# Shaping a nanobody against ribosomal protein bL21

How does a binder grip a surface that is mostly polar and rich in charge? The site considered here, on the bacterial large ribosomal subunit protein bL21, consists of strands and loops in which lysines and acidic residues surround a few nonpolar side chains. Polar groups buried there give up water and need replacement partners, while nonpolar groups must find something to pack against.

Target sequence: MFAIIRTGGKQYRVAQNDTLLVEKLDAKEGDTVKFDDVLFAEGGKKASVIGKVVSQLRADKILIMKKKRRKHYKRTIGHRQHLTKVEITEVKSA

Starting nanobody (VHH): QVQLVESGGGLVQVGGSLRLSCVVSGSIGHILMMGWYRQAPGKRREMVADIDDNDITFYAGSVKGRFTISRDNAKKTSYLQMNNVKPEDTGVYYCRLISKRYYWGQGTQVTVSS

Predicted starting complex, target first:
């Protein structure tokens, strides 16, 4: 069973055991998280999409390199990106 | 201003039963999930049970078949029924709630005596 979720302004097609990198979630490694914004679920019913936090990551090195190549983007992309690695543990219909 | 208040902890004999309650107070939005975590001294906090807003339940393997999570949405309360408790169930039990933010209670001690 798969679902399409939206988190951090991006959409993901997810199924059990998938691993995602999403915008930072306020949770610790090992915590269960739930994705609220489920856009589509196979079977057409409400679905619960549950994950487990694998790690909290930073992407500031990549952002710094890109900013040197585009001066106008320094003003727009002047912050660190924090990402959360999540394993999808359950996609269940209600 | 949101508070989670656990109750029902205490001393219980091996094989006995205990019921934990968690009441949410304050102004909170839609509750996506309520659950229970536990921490024994010197160990990491671990998930015990969760129930979401569709009444779908999730359990740690070590408690499956012995513990039951339930909720009363009108009272904004979750319950953990602990049956056939074992010494390894000893620890501090924390209520956890997911809404727009993640919220944690202060914890309630459960001690299983042999």
């Amino acid at each position: 069973m798969f679902a399409i979720i939206r988190t951090g302004g991006k959409q993901y097609r997810v199924a059990q055991n998938d691993t995602l990198l999403v915008e930072k979630l306020d949770a610790k490694e090992g915590d269960t998280v739930k994705f609220d914004d489920v856009l589509f679920a196979e079977g057409g019913k409400k679905a619960s999409v549950i994950g487990k936090v694998v790690s909290q990551l930073r992407a500031d090195k990549i952002l710094i390199m890109k900013k040197k190549r585009r001066k106008h983007y320094k003003r727009t992309i002047g912050h660190r990106q924090h990402l959360t690695k999540v394993e999808i543990t359950e996609v269940k219909s209600a | 201003q949101v508070q989670l208040v656990e109750s029902g902890g205490g001393l219980v004999q091996v094989g006995g039963s205990l019921r934990l309650s968690c009441v949410v107070s304050g102004s909170i939005g839609h509750i996506l999930m309520m659950g229970w975590y536990r921490q024994a001294p010197g160990k990491r906090r671990e998930m015990v049970a969760d129930i979401d807003d569709n009444d779908i339940t999730f359990y740690a393997g070590s408690v499956k078949g012995r513990f039951t999570i339930s909720r009363d949405n009108a009272k904004k309360t979750s319950y953990l029924q602990m049956n056939n408790v074992k010494p390894e169930d000893t620890g501090v039990y924390y209520c956890r709630l997911i809404s727009k933010r993640y919220y944690w209670g202060q914890g309630t001690q459960v001690t299983v005596s042999s």

All structures and binding effects described here are computed, not measured. Residues are numbered sequentially along each chain, not by an antibody scheme. Each step makes one mutation in the binder and compares it with the baseline, the best design so far.

## Step 1: R96K

For binding to the target, R96K is predicted to be harmful. In CDR3, R96 hydrogen-bonds to the backbone of target T32, whereas the lysine variant has no reliable pose. Lysine keeps the charge, so arginine's reach or geometry may matter.

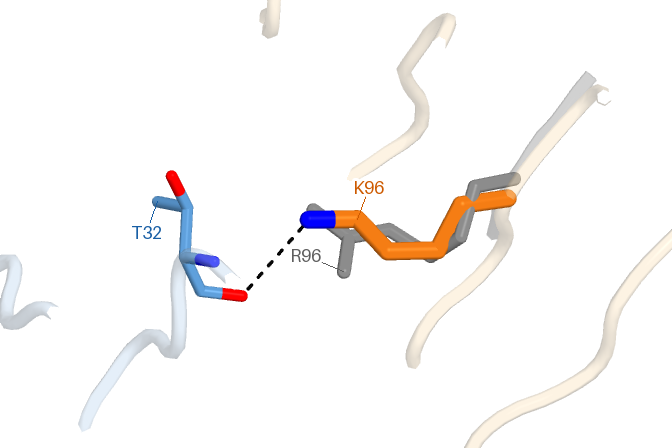
R96K near target T32, with the old side chain gray, the new one orange and target residues blue, as in all close-ups. Only one of the repeated predictions is pictured each time, with dashes for its possible hydrogen bonds; some don't hold up in repeat predictions, and the text doesn't count them.

## Step 2: I56A

With I56A, the modelled complex seems about as tightly bound. In CDR2, I56 packs against target K92, which alanine only grazes. New contacts, from binder I98 to target V33 and binder Y102 to target D26, may compensate. The baseline stays.

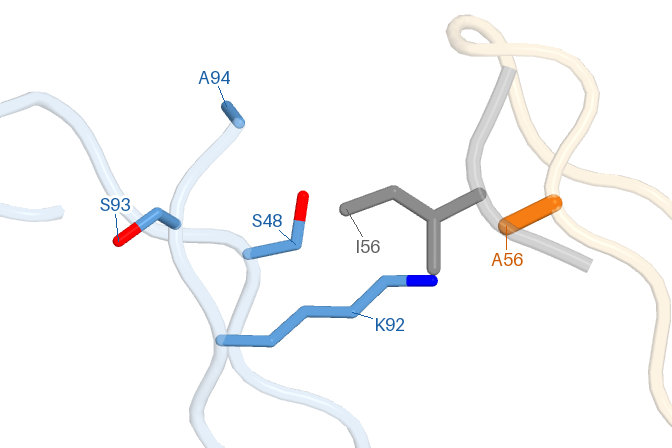
I56A with target S48, K92, S93 and A94.

## Step 3: I56S

The I56S variant is predicted to bind far more weakly than the baseline. No dependable pose replaces the packing on target K92. Since alanine is tolerated, the likely problem is serine's polar hydroxyl rather than its small size.

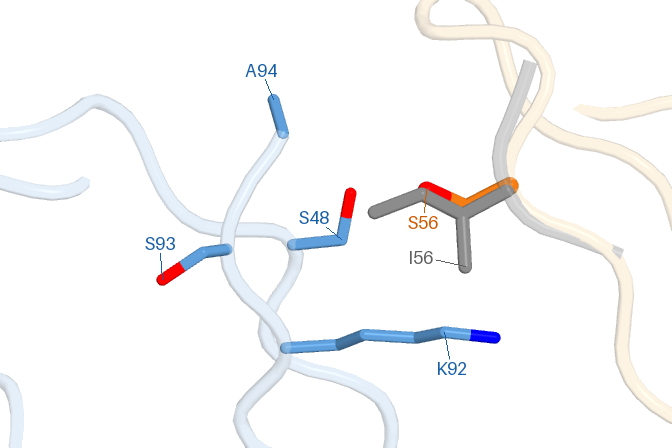
I56S with target S48, K92, S93 and A94.

## Step 4: R96L

Predicted binding after R96L is much weaker, and the binder's placement becomes uncertain. Leucine's side chain cannot donate the hydrogen bond that arginine gives to the backbone of target T32.

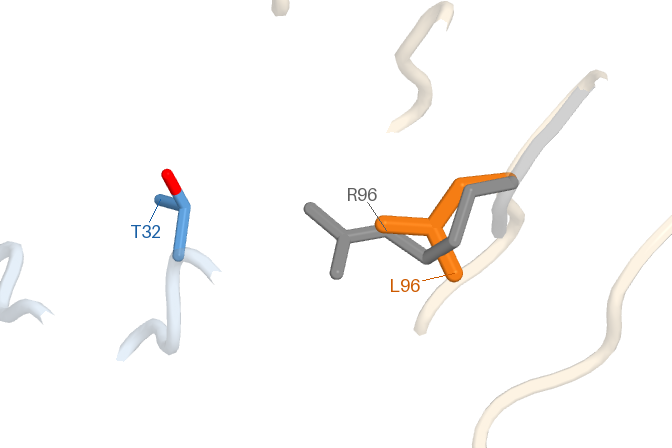
R96L, laid onto the earlier design's pose, with target T32.

## Step 5: R96P

With R96P present, the binder's hold is expected to loosen greatly. No clear pose emerges. Proline cannot supply the bond to target T32 either, and its ring may also distort the binder's strand.

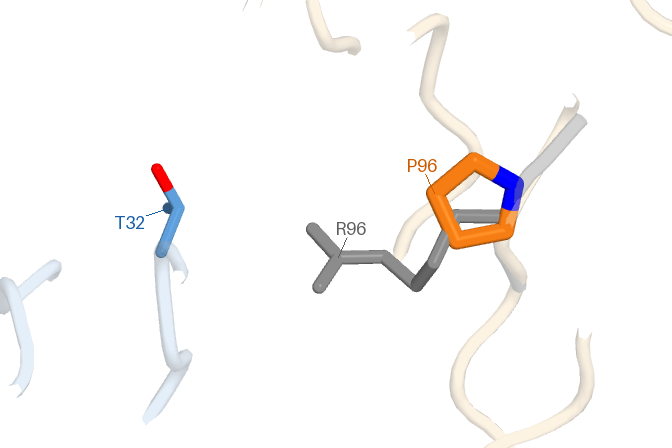
R96P, laid onto the earlier design's pose, with target T32.

## Step 6: D52G

D52G is predicted to be very harmful to binding. In CDR2, D52 packs against target K34, forms a salt bridge with it and hydrogen-bonds to target S48. Glycine has no side chain for these tasks, which plausibly explains why the variant cannot be placed reliably.

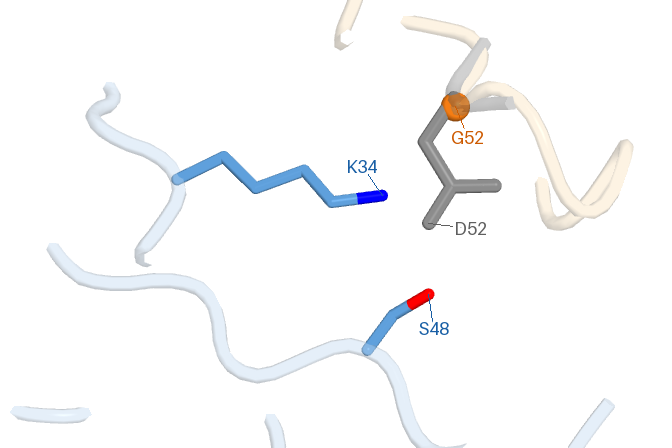
D52G, laid onto the earlier design's pose, with target K34 and S48.

## Step 7: T57L

With T57L, the computed complex seems just as tightly bound. This CDR2 threonine only brushes target K92, and leucine makes no lasting contact, so little appears to be at stake. The baseline stays.

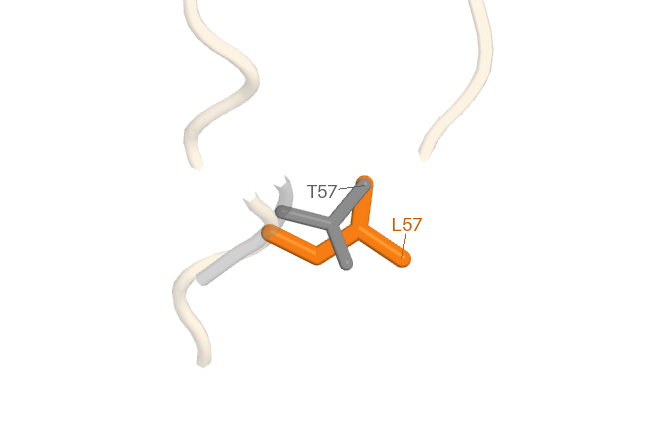
T57L, with no target residue close enough to be drawn.

## Step 8: R96A

The R96A variant has much weaker predicted binding than the baseline and no trustworthy pose. Alanine can neither reach nor hydrogen-bond to target T32. Small, bulky, cyclic and positively charged replacements have now all fallen short of arginine.

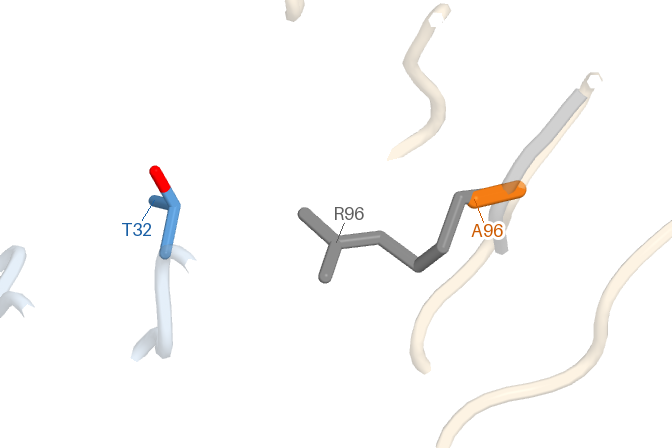
R96A, laid onto the earlier design's pose, with target T32.

## Step 9: N54L

Predicted binding after N54L is stronger. In CDR2, N54 hydrogen-bonds to target S48 and packs on target A94. Leucine gives up the bond but packs against target K46, A47 and A94. Alanine methyls and the hydrocarbon stem of lysine form a nonpolar surface, and covering it probably outweighs the lost bond. N54L joins the baseline.

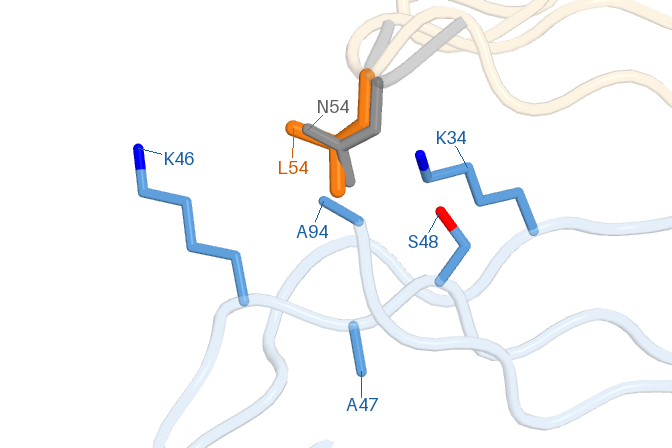
N54L with target K34, K46, A47, S48 and A94.

## Step 10: F58Q

Once F58Q is present, the modelled hold loosens. In CDR2, F58 packs on target I50, E90 and K92, of which glutamine keeps only K92. The pose shifts: binder M33 moves from target K34 and I50 to E90 and K92, binder L32 leaves target D36, and binder D50 approaches the like charge of target E90. A polar amide is probably a poor cover for target I50.

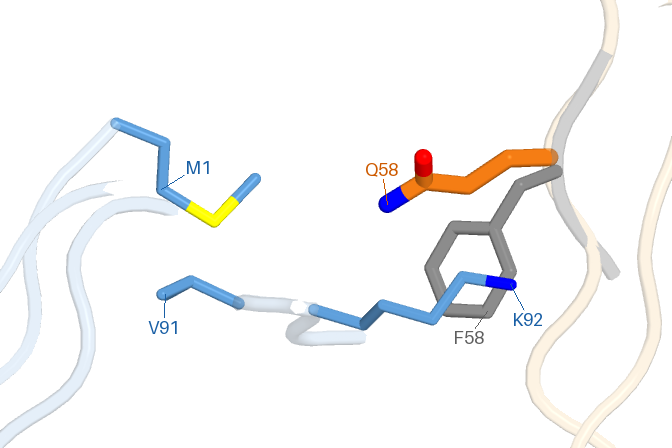
F58Q, with the old binder laid onto the new pose, beside target M1, V91 and K92.

## Step 11: F58M

F58M is predicted to be highly beneficial. Methionine loses the ring's contact with target K92 but still packs on target I50 and E90. Binder D52 and I56 now also pack on target I50, and binder M33 gains target T32. A flexible nonpolar chain may let its neighbours settle closer than a rigid ring does. F58M is carried forward alongside N54L.

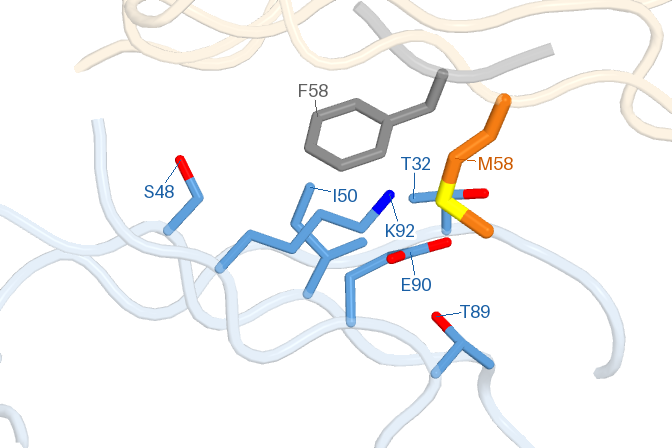
F58M with target T32, S48, I50, T89, E90 and K92.

## Step 12: D50Y

With D50Y, the modelled complex seems far more loosely bound. In CDR2, D50 hydrogen-bonds to target T32 and packs against it. Tyrosine packs on target T32 and I50 but loses the bond.

Charge pairing changes too. Binder R96 gains a salt bridge to target D31, while framework residues R44 and R45 lose theirs to target E29 and D31, respectively. Binder R45 also leaves the like charge of target K28. The added packing apparently cannot repay the lost polar contacts.

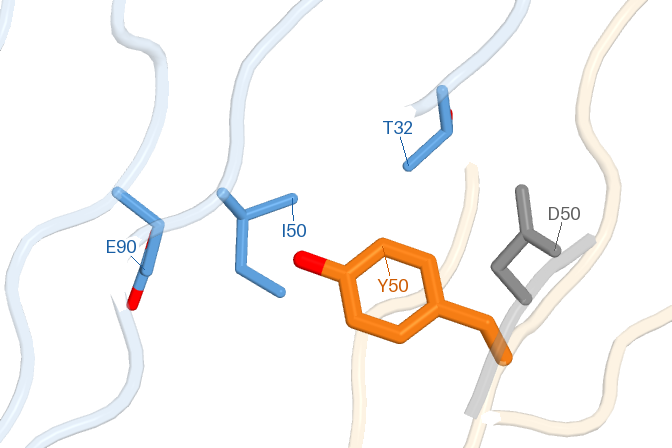
D50Y with target T32, I50 and E90.

## Step 13: R96K

On the current baseline, the R96K variant is predicted to bind far more weakly. Here lysine does keep the hydrogen bond to the backbone of target T32, although binder I56 loses its packing on target I50. These contacts do not fully explain so large a drop, but they suggest that arginine offers more than that bond.

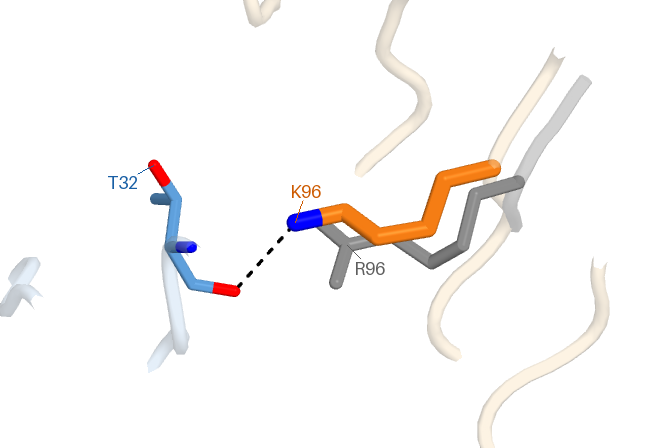
R96K with target T32.

## Step 14: D50Q

Predicted binding after D50Q is much weaker, with no reliable pose. Glutamine can form hydrogen bonds, but it is longer than aspartate and uncharged. Together with the tyrosine result, this suggests that the contact with target T32 suits a short, acidic side chain.

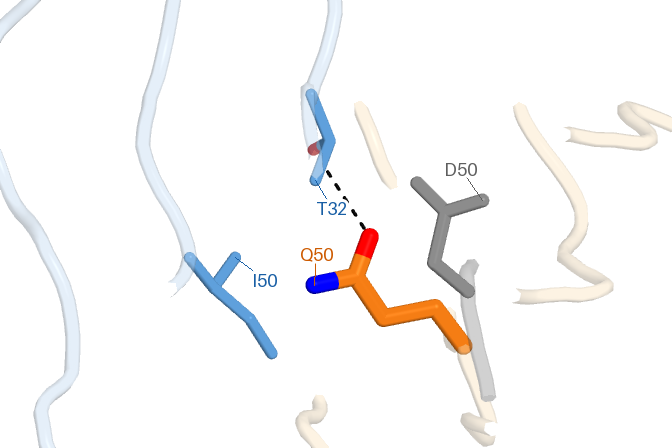
D50Q with target T32 and I50.

## Step 15: I56Y

With I56Y in place, the binder's hold is expected to stay about the same. Tyrosine keeps isoleucine's packing on target I50 and K92, and adds packing and a hydrogen bond to target E90. Binder R44 gains a hydrogen bond to the backbone of target E29, while binder D52 loses contact with target I50. An exposed hydrogen bond competes with water and may add little. The baseline stays.

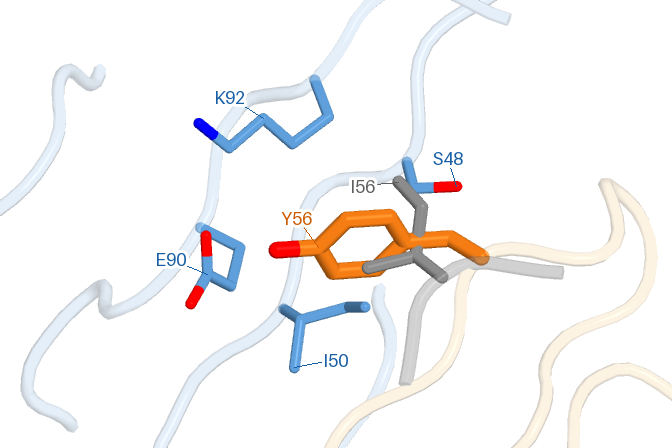
I56Y with target S48, I50, E90 and K92.

## Step 16: I56L

I56L is predicted to benefit binding. Isoleucine packs on target I50 and K92, whereas leucine packs on target E90 and K92. Binder D52 also loses its contact with target I50. The contacts alone do not explain the gain, though leucine's branching may better fit the hydrocarbon stems of the two charged residues. I56L joins the baseline.

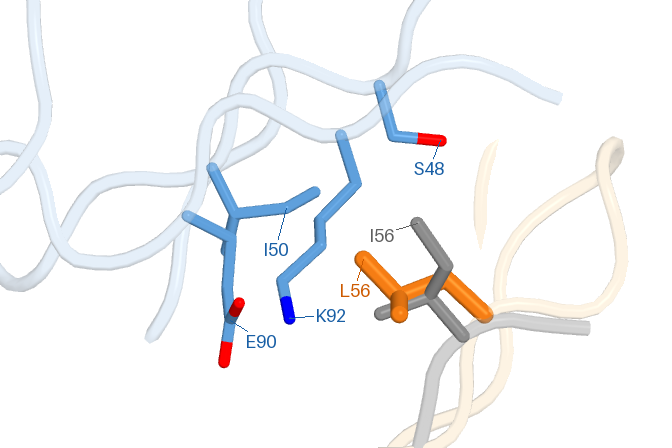
I56L with target S48, I50, E90 and K92.

## Step 17: D52L

With D52L, the computed complex seems much more loosely bound, and its pose is uncertain. Leucine restores the bulk that glycine lacks, but it cannot form the salt bridge to target K34 or the hydrogen bond to target S48. Both results point to the carboxylate as the important feature.

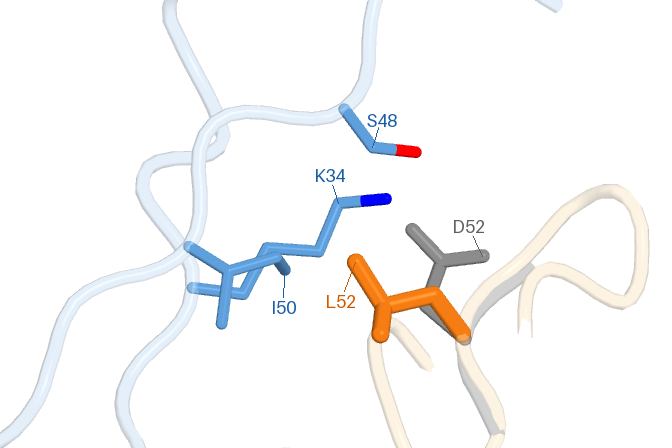
D52L, laid onto the earlier design's pose, with target K34, S48 and I50.

## Step 18: L32D

The L32D variant has weaker predicted binding than the baseline. In CDR1, L32 packs against target D36. Aspartate replaces that packing with a negative charge beside another, and repulsion is the likely cost.

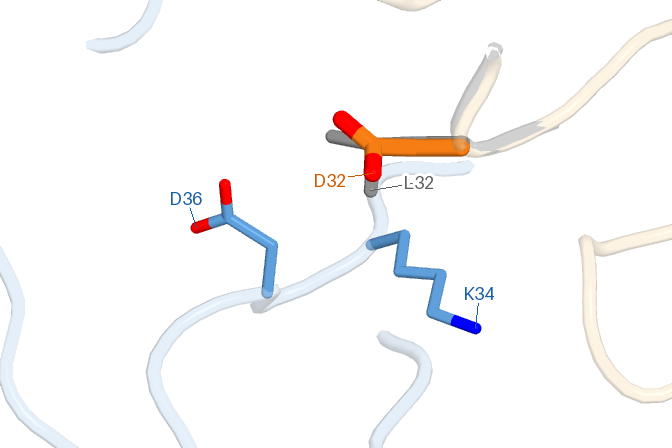
L32D with target K34 and D36.

## Step 19: M33S

Predicted binding after M33S is far weaker, and the binder finds no dependable pose. In CDR1, M33 packs against target T32 and K34. Serine is probably too short and too polar to fill that space.

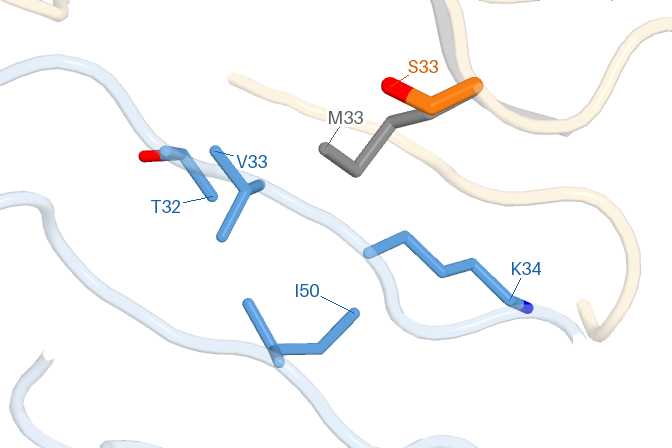
M33S, laid onto the earlier design's pose, with target T32, V33, K34 and I50.

## The resulting design

The best design is N54L+I56L+F58M, with all its mutations in CDR2. It is predicted to bind far better than the starting nanobody, and its interface is modelled with confidence.

Final sequence: QVQLVESGGGLVQVGGSLRLSCVVSGSIGHILMMGWYRQAPGKRREMVADIDDLDLTMYAGSVKGRFTISRDNAKKTSYLQMNNVKPEDTGVYYCRLISKRYYWGQGTQVTVSS

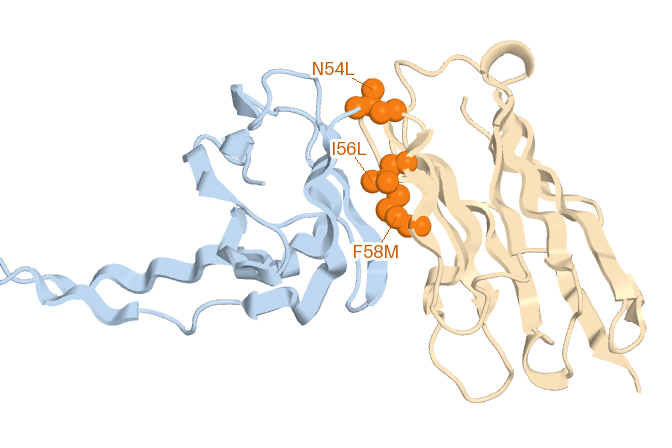
The whole final complex, with the target pale blue, the binder pale orange and the side chains that differ from the start as orange spheres.

## What this target wants from a binder

The predictions favor precise polar contacts around target T32 and K34. Binder R96 bonds to the backbone of target T32, D50 bonds to the same residue, and D52 engages target K34 and S48. Every replacement tried at these binder positions weakens predicted binding. Binder Y37 on target T32, D53 on target K34 and R44 on target E29 add polar contacts whose importance is untested.

Around these contacts, the predictions favor nonpolar, nonaromatic side chains: binder L54 against target K46, A47 and A94, L56 against target E90 and K92, and M58 against target I50. In CDR1, they favor keeping M33 against target T32 and K34, and L32 against target D36.

They disfavor serine at binder positions 33 and 56, glutamine at 58, an acid facing target D36, and lysine as a stand-in for binder R96. On this charged surface, the modelled gains come from fitting nonpolar side chains to the available hydrocarbon while preserving the central polar contacts.